# Nanobody replacements against a Chryseobacterium outer membrane beta-barrel protein

On an exposed beta sheet, a binder has to cover nonpolar side chains without stranding the charged and polar groups beside them. This site on a Chryseobacterium outer membrane protein beta-barrel domain-containing protein posed that problem, with valines lying among lysines, glutamates, serines and threonines.

Target sequence: MKKILLAGAVALFGLSNAQIAKGTTYLSGSVGYSQVETNNGNDKKENFNVLPTVGYFVNTNLAIGLGVGYQTEKNTVSTTTTLGNTTVVNESVVKTPAFVVAPFVRKYWTLSDKLYFFGQLAVPMQFGKTETETSSVATTTTGAGTTVSTNSTSTEAKYTKIGVTVKPGLDYFLNKNWSIEATIGEFGYSNYKPKDGDATNNYNFGLNLSSVTFGVKYVFAK

Starting nanobody: QGQLVESGGGLVQPGGSLRLSCADAGSIISSFSAAWYRQAPGKERELVARIFSRGVTIYADFVKGRFTISRDNAKSTLYLQMNSLKPEDTAMYYCARPDRKKGGTGEYWGQGTRVTVSA

Structure prediction before any mutation:
């Protein structure tokens, strides 16, 4: 059954003669936003990115290009702990704003006259900083009354992140000059290097709807 | 890092209301926690209220529902609405946020605004 459906899908898509010609140049812009809440809303991770991009088709359905833009991540963790007559509320906020440079190669596969699947291989490079703030308020209640104490800390450190990613996506042409595109998830590796610390490696293997980007592309007709 | 500028203090009779404002040129209040403190003559500086980045608020016990901390993230402005004021509320009121010095701890303070509650 699955083999028959796959074979049928391939046959259907093979009926289209649409292609993107060698020499085609485009300008695009994309935005991505994601948000994940866990622990009953006490933990929140938000990502935002915007990536102006230019691309050039070096062969039919094969493009290279460069994206230059901005991203930020905000991770918030809140806890409430009670020990005896003392209740402590803690909040940690970590923000990682960064400038992004992402050279890429993109291969297109025709699905229909106006719809393409693509795979994008990119080397995203991020140059940014990690901003960390932790705040706490401790409330102690006794027979004599309530005592409140508070503390906060703040740090900032620069970082560089370099990675290799593969992103699947869809590209729908509204007409010969305009298209809209979306990417869903990513597969990749990244090396995170804080200025005054050791590098760490991260691997991501999977489709994730919380990592969707949307873009608009203008294709210069020849 | 930017400076904090408090305003809205003044002389008010018991039972009156005041709204304190704190502008943060560095826009840190819009992203992190922020607080109001007060210091009466001869006393230690004490927390009045804190608002966390996610909107959770904590008030000192003496507030007893009379004050409300809020903020406008678009304007990077922190507010303290003070109602049903009592003579005991007479103090210098300070806006505070995390001190952004590298490796530092503690709060960065504004210059303060004076609140006097008297007949």
């Amino acid at each position: 059954m699955k083999k028959i459906l796959l074979a049928g899908a391939v046959a259907l898509f093979g009926l289209s003669n649409a292609q993107i010609a060698k020499g085609t140049t485009y300008l695009s812009g994309s935005v991505g936003y994601s948000q994940v809440e866990t622990n009953n809303g006490n933990d929140k991770k938000e990502n935002f990115n915007v990536l102006p991009t230019v691309g050039y088709f070096v062969n039919t359905n094969l493009a290279i290009g460069l994206g230059v833009g901005y991203q930020t991540e905000k991770n918030t963790v809140s806890t409430t702990t009670t020990l005896g007559n003392t209740t402590v509320v803690n909040e940690s906020v970590v923000k990682t704003p960064a400038f992004v440079v992402a050279p890429f190669v993109r291969k297109y596969w025709t699905l229909s006259d106006k719809l393409y699947f693509f795979g994008q291989l990119a080397v995203p490079m991020q140059f940014g900083k990690t901003e960390t703030e932790t705040s706490s308020v401790a409330t102690t209640t006794t027979g004599a009354g309530t005592t409140v104490s508070t503390n906060s800390t703040s740090t900032e450190a620069k970082y560089t992140k370099i990675g290799v990613t593969v992103k699947p996506g869809l590209d729908y042409f509204l007409n010969k000059n305009w298209s809209i595109e979306a990417t869903i998830g990513e597969f990749g590796y990244s090396n995170y290097k804080p200025k005054d610390g050791d590098a760490t490696n991260n691997y991501n293997f999977g489709l994730n709807l919380s990592s969707v980007t949307f873009g608009v592309k203008y294709v210069f007709a020849k | 890092q930017g400076q904090l500028v408090e305003s809205g203090g003044g002389l008010v009779q018991p039972g009156g209301s005041l709204r304190l404002s704190c502008a943060d040129a560095g826009s840190i209040i819009s992203s992190f926690s922020a607080a109001w403190y007060r210091q009466a003559p001869g006393k230690e500086r004490e927390l009045v209220a804190r608002i966390f980045s996610r909107g959770v608020t904590i008030y000192a016990d003496f507030v007893k529902g009379r004050f409300t901390i809020s903020r406008d993230n678009a304007k990077s402005t922190l507010y303290l609405q003070m109602n049903s004021l009592k003579p005991e509320d007479t103090a210098m009121y300070y806006c505070a946020r995390p001190d952004r010095k590298k490796g530092g701890t503690g709060e960065y303070w504004g210059q303060g605004t004076r609140v006097t509650v008297s007949a």

All structures and changes in binding were computed predictions, not laboratory measurements. Each mutant was made from, and compared with, the best design so far, called the reference. Numbering runs sequentially along each chain and follows no antibody scheme.

## S33→Q

Binder S33, in CDR1, hydrogen-bonded to target S135. With glutamine there, the mutant came out behind in the prediction and was dropped. It had no reliable modelled pose, so it is only an inference that the side chain was too long.

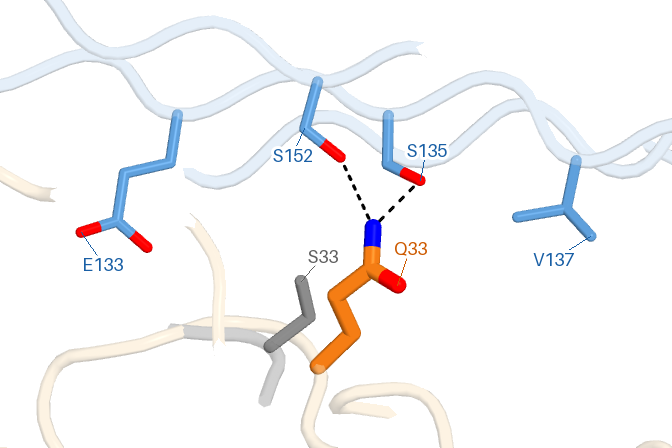
S33→Q beside target E133, S135, V137 and S152, with the old side chain gray, the new one orange and target residues blue. Here and below, any dashes link polar atoms that lie close in one sampled model; the discussion ignores those that don't recur across predictions.

## F52→K

In CDR2, binder F52 lay against target V89, E91, S135 and V137. Lysine was predicted to destabilize the complex, so F52 stayed. The nanobody could not be placed with confidence. A flexible, charged chain probably covered the valines less well than the ring, even with a glutamate nearby.

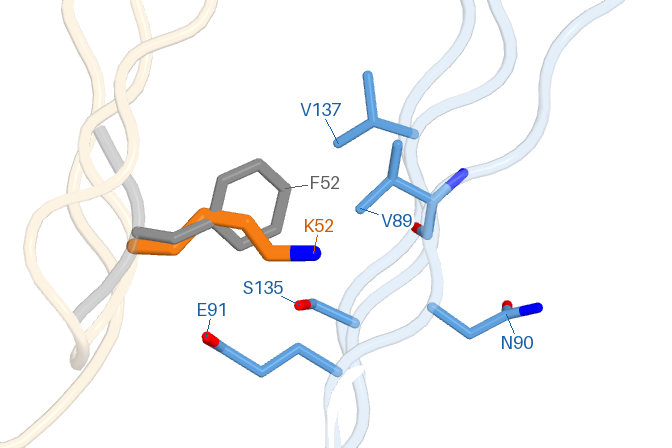
F52→K with target V89, E91, S135 and V137.

## I58→N + P98→L

Binder I58 in CDR2 rested on target V89 and V137, while P98 in CDR3 met target E133 and S152. Together the replacements were expected to hurt, and neither was kept. No dependable pose emerged. Asparagine may have weakened nonpolar packing, or leucine may have disturbed a loop shaped by proline.

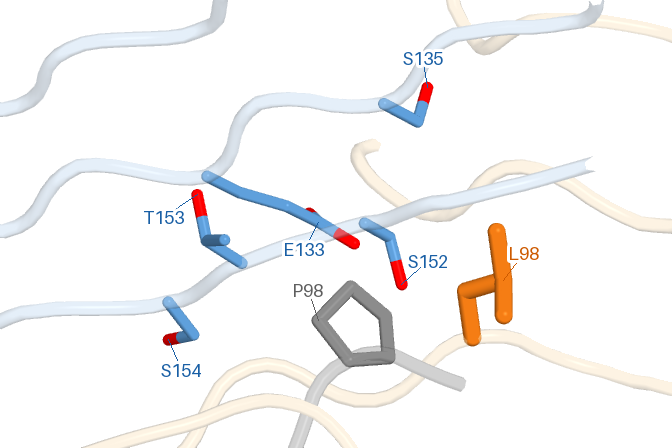
P98→L with target E133, S135 and S152 to S154.

## R50→L + G104→R

Binder R50 in CDR2 leaned on target V137, and G104 in CDR3 only grazed target T153 and S154. The prediction put this mutant behind the reference, which stood. Its binding geometry was uncertain, so contacts could not show whether the shorter leucine or the bulky new arginine was responsible.

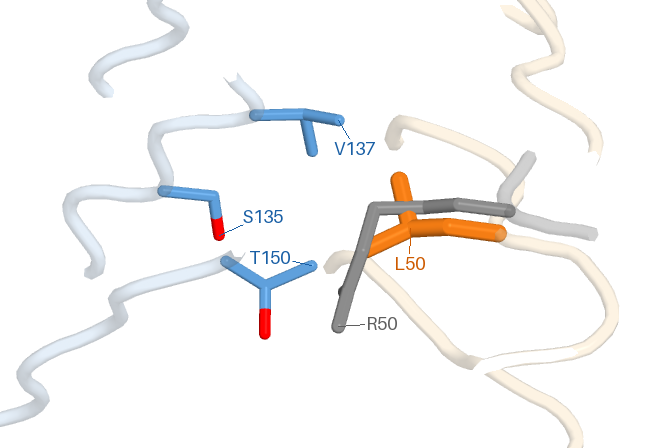
R50→L with target S135, V137 and T150.

## S33→N

Asparagine replaced binder S33, the CDR1 hydrogen-bond partner of target S135. Predicted binding was essentially unchanged, and serine was retained. N33 preserved that bond and added one through its backbone to target E91, while binder F32 reached target T134. Being shorter than glutamine, asparagine may have fitted more easily, but the extra contacts brought no advantage.

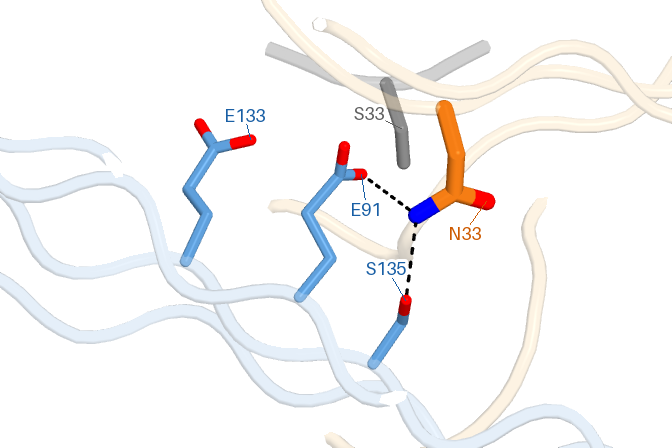
S33→N with target E91, E133 and S135.

## V56→K + T105→G

Binder V56 in CDR2 had no lasting contact with the target, and T105 in CDR3 sat against target T153. This mutant came out far ahead in the prediction and became the reference.

K56 lay against target V89, while G105 only brushed target S152 and T153. Binder framework residue L47 traded target V148 for T150, and binder R54 gained a salt bridge to target E37 but approached the target's like-charged K44. Lysine's long hydrocarbon stem may have extended the cover over V89, and glycine may have let CDR3 settle. Neither replacement was tested alone.

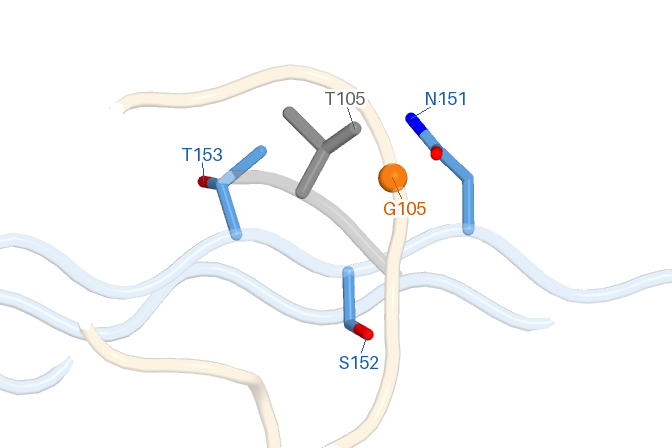
T105→G with target N151, S152 and T153.

## I28→T + F32→Y

Within CDR1, binder I28 made no steady contact, whereas F32 covered target V93 and E133. The pair was expected neither to help nor to hurt, and was not carried forward. T28 remained unengaged. Y32 kept the ring's packing, touched target K95 and hydrogen-bonded to target E131, but binder R100 lost a salt bridge to target E156. Gain and loss may have cancelled.

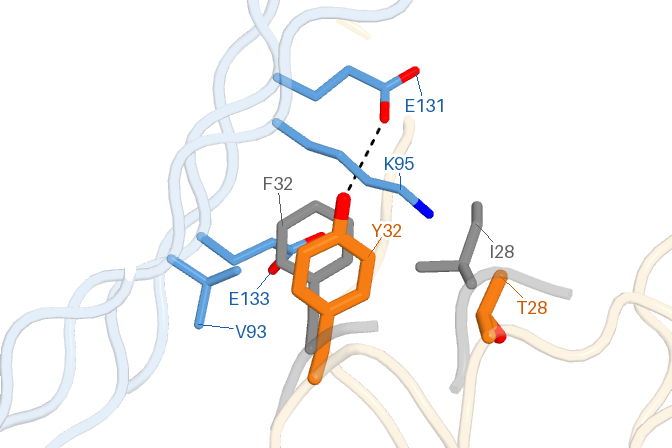
I28→T + F32→Y with target V93, K95, E131 and E133.

## R54→E + D99→T

Binder R54 in CDR2 formed a salt bridge with target E37, hydrogen-bonded to the backbone of target G41, and pressed against target T76 and the positive K44. Binder D99 in CDR3 scarcely reached target S154. The replacements were predicted to stabilize the complex, and both entered the reference.

E54 formed salt bridges with target K44 and K74, hydrogen-bonded to target T76, and kept the position's backbone bond to target E91. The T99 backbone bonded to target S154. Reversing the charge plausibly turned repulsion into attraction, despite nearby target E46, although T99 may share the credit.

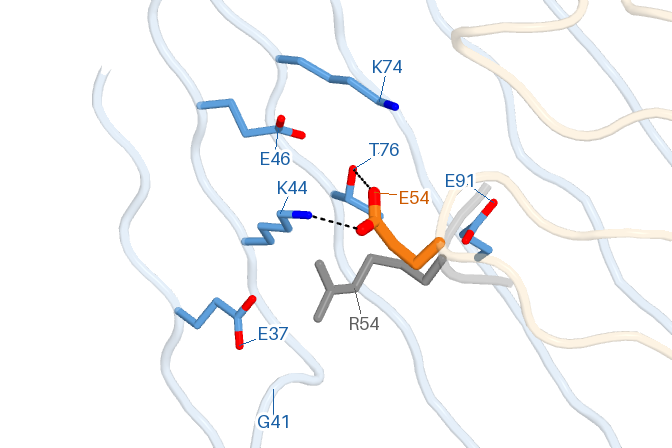
R54→E with target E37, G41, K44, E46, K74, T76 and E91.

## S31→T + F32→Y

In CDR1, binder S31 hydrogen-bonded to target K95 and, through its backbone, to target K74. Neighbouring F32 lay across target V93, K95, E131 and E133. The mutant fell behind in the prediction and was set aside.

T31 hardly met either lysine. Y32 again bonded to target E131, but binder S33, S53 and R100 lost bonds to target E133, K74 and E156, respectively. Since tyrosine had been tolerated earlier, threonine's extra methyl was the likelier cause, though the reference had changed in between.

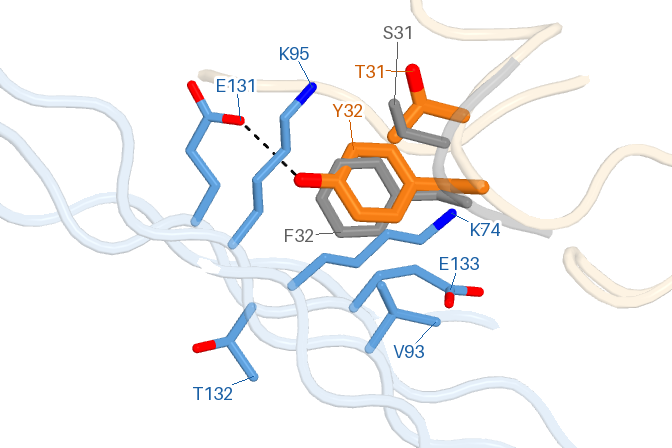
S31→T + F32→Y with target K74, V93, K95, E131 and E133.

## R100→F

Binder R100 in CDR3 made salt bridges with target E131 and E156 while sitting near the target's positive K129. Phenylalanine was expected to help, and this mutant became the reference.

The ring spread over target E131, T132, E133, S154 and E156, and binder K101 gained a backbone-to-backbone hydrogen bond with target E156. Exposed salt bridges compete with water, and even charged residues offer carbon surface to a ring. Broader packing, the new bond and relief from repulsion probably outweighed the lost ion pairs.

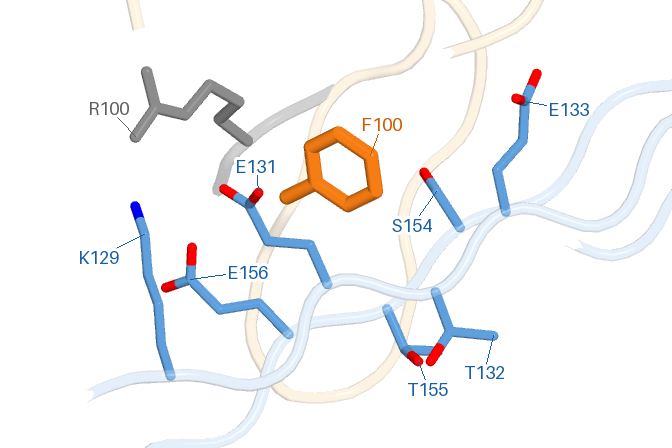
R100→F with target K129, E131, T132, E133, S154 and E156.

## S53→K + G105→N

Binder S53 in CDR2 hydrogen-bonded to target K74 and, by its backbone, to target E91. Binder G105 in CDR3 paired with the backbone of target S154. These replacements were predicted to destabilize the complex greatly and were discarded.

K53 lay on target T76 without the K74 bond, and N105 merely skimmed target N151 and S152. The nanobody shifted, and its S31 lost hold of target K74 and K95. Lysine may have been repelled by K74, and asparagine may have disfavored glycine's backbone shape.

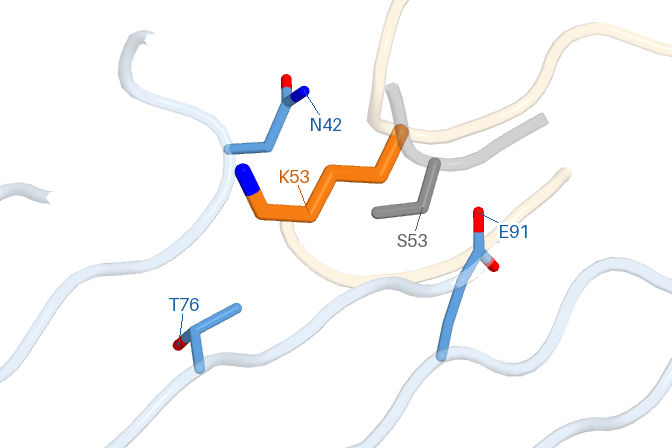
S53→K with target N42, T76 and E91, the old binder overlaid on the new pose.

## F32→G + E54→N

Binder F32 in CDR1 covered target V93, K95, E131 and E133, and E54 in CDR2 paired with target K44 and K74. The prediction left this mutant far behind, so the reference held. No trustworthy pose was obtained. Removing both a ring and a complementary charge presumably weakened two anchors, in unknown proportions.

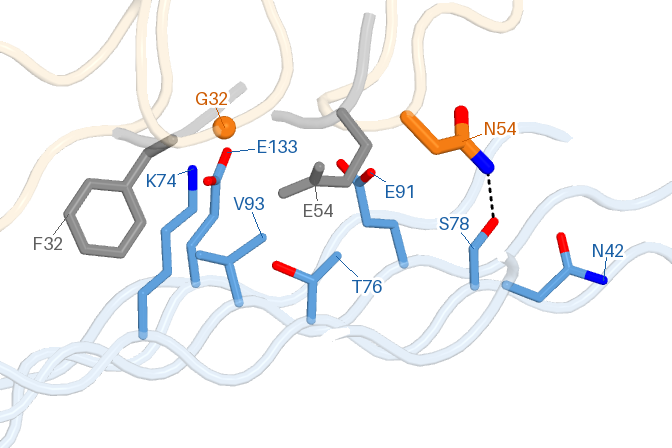
F32→G + E54→N with target K74, T76, E91, V93 and E133.

## S31→Q + S53→L

Both binder serines, in CDR1 and CDR2, hydrogen-bonded to target K74, and S31 also held target K95. Enlarging them was expected to hurt severely, and the serines stayed. In a displaced pose, Q31 made only glancing contact with target K74 and V93, L53 rested on target E91, and binder S33 lost its bonds to target E133. The larger side chains probably could not fit this close polar network.

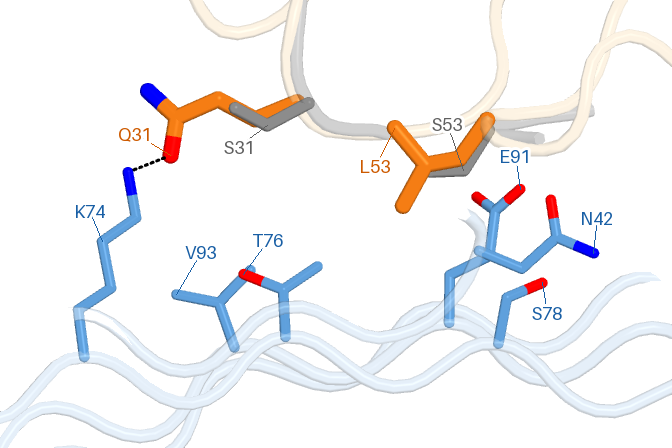
S31→Q + S53→L with target K74, T76, E91 and V93, the old binder overlaid on the new pose.

## S53→I

Isoleucine alone replaced binder S53, which bonded to target K74 and E91. The mutant came out far behind in the prediction and was not adopted.

I53 kept the backbone bond to target E91 and packed against it, but lost target K74. Again the nanobody moved, and its S31 let go of target K74 and K95. A replacement at position 53 was thus enough for a large predicted loss. Lysine, leucine and isoleucine all accompanied similar shifts, suggesting a need for serine's small size, its hydroxyl, or both.

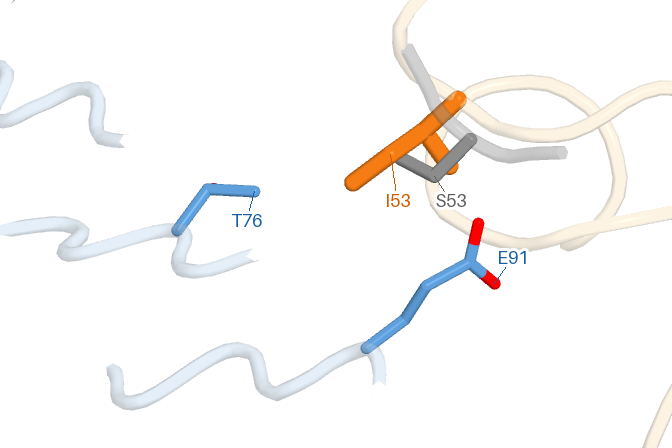
S53→I with target T76 and E91, the old binder overlaid on the new pose.

## The resulting design

The best design overall carried R54→E + V56→K + D99→T + R100→F + T105→G. It came out far ahead of the start in the prediction, with a confidently modelled interface.

Final sequence: QGQLVESGGGLVQPGGSLRLSCADAGSIISSFSAAWYRQAPGKERELVARIFSEGKTIYADFVKGRFTISRDNAKSTLYLQMNSLKPEDTAMYYCARPTFKKGGGGEYWGQGTRVTVSA

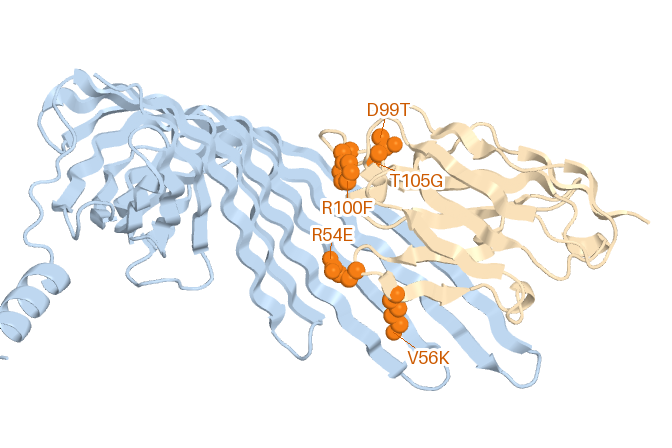
The whole final complex, with the target pale blue, the binder pale orange and side chains that differ from the start as orange spheres.

## What the predictions favored at this site

The predictions favored rings and hydrocarbon laid across the strands: binder F32 over target V93 and its neighbours, F52 and I58 over target V89 and V137, and F100 across target E131 to E133, S154 and E156. Single replacements supported phenylalanine over a positive side chain at binder positions 52 and 100.

Near target K44, K74 and K95, they favored a negative charge at binder position 54 and small serines at 31 and 53, while position 33 accepted serine or asparagine. Binder T99, K101 and G105 supplied backbone bonds to target S154 and E156. Support for binder S31, F32, E54, K56, I58, T99 and G105 came only from paired replacements.

The predictions argued against adding bulk at binder positions 31 and 53, lengthening position 33 to glutamine, or stripping away the aromatic rings. An extra hydrogen bond did not by itself ensure better predicted binding.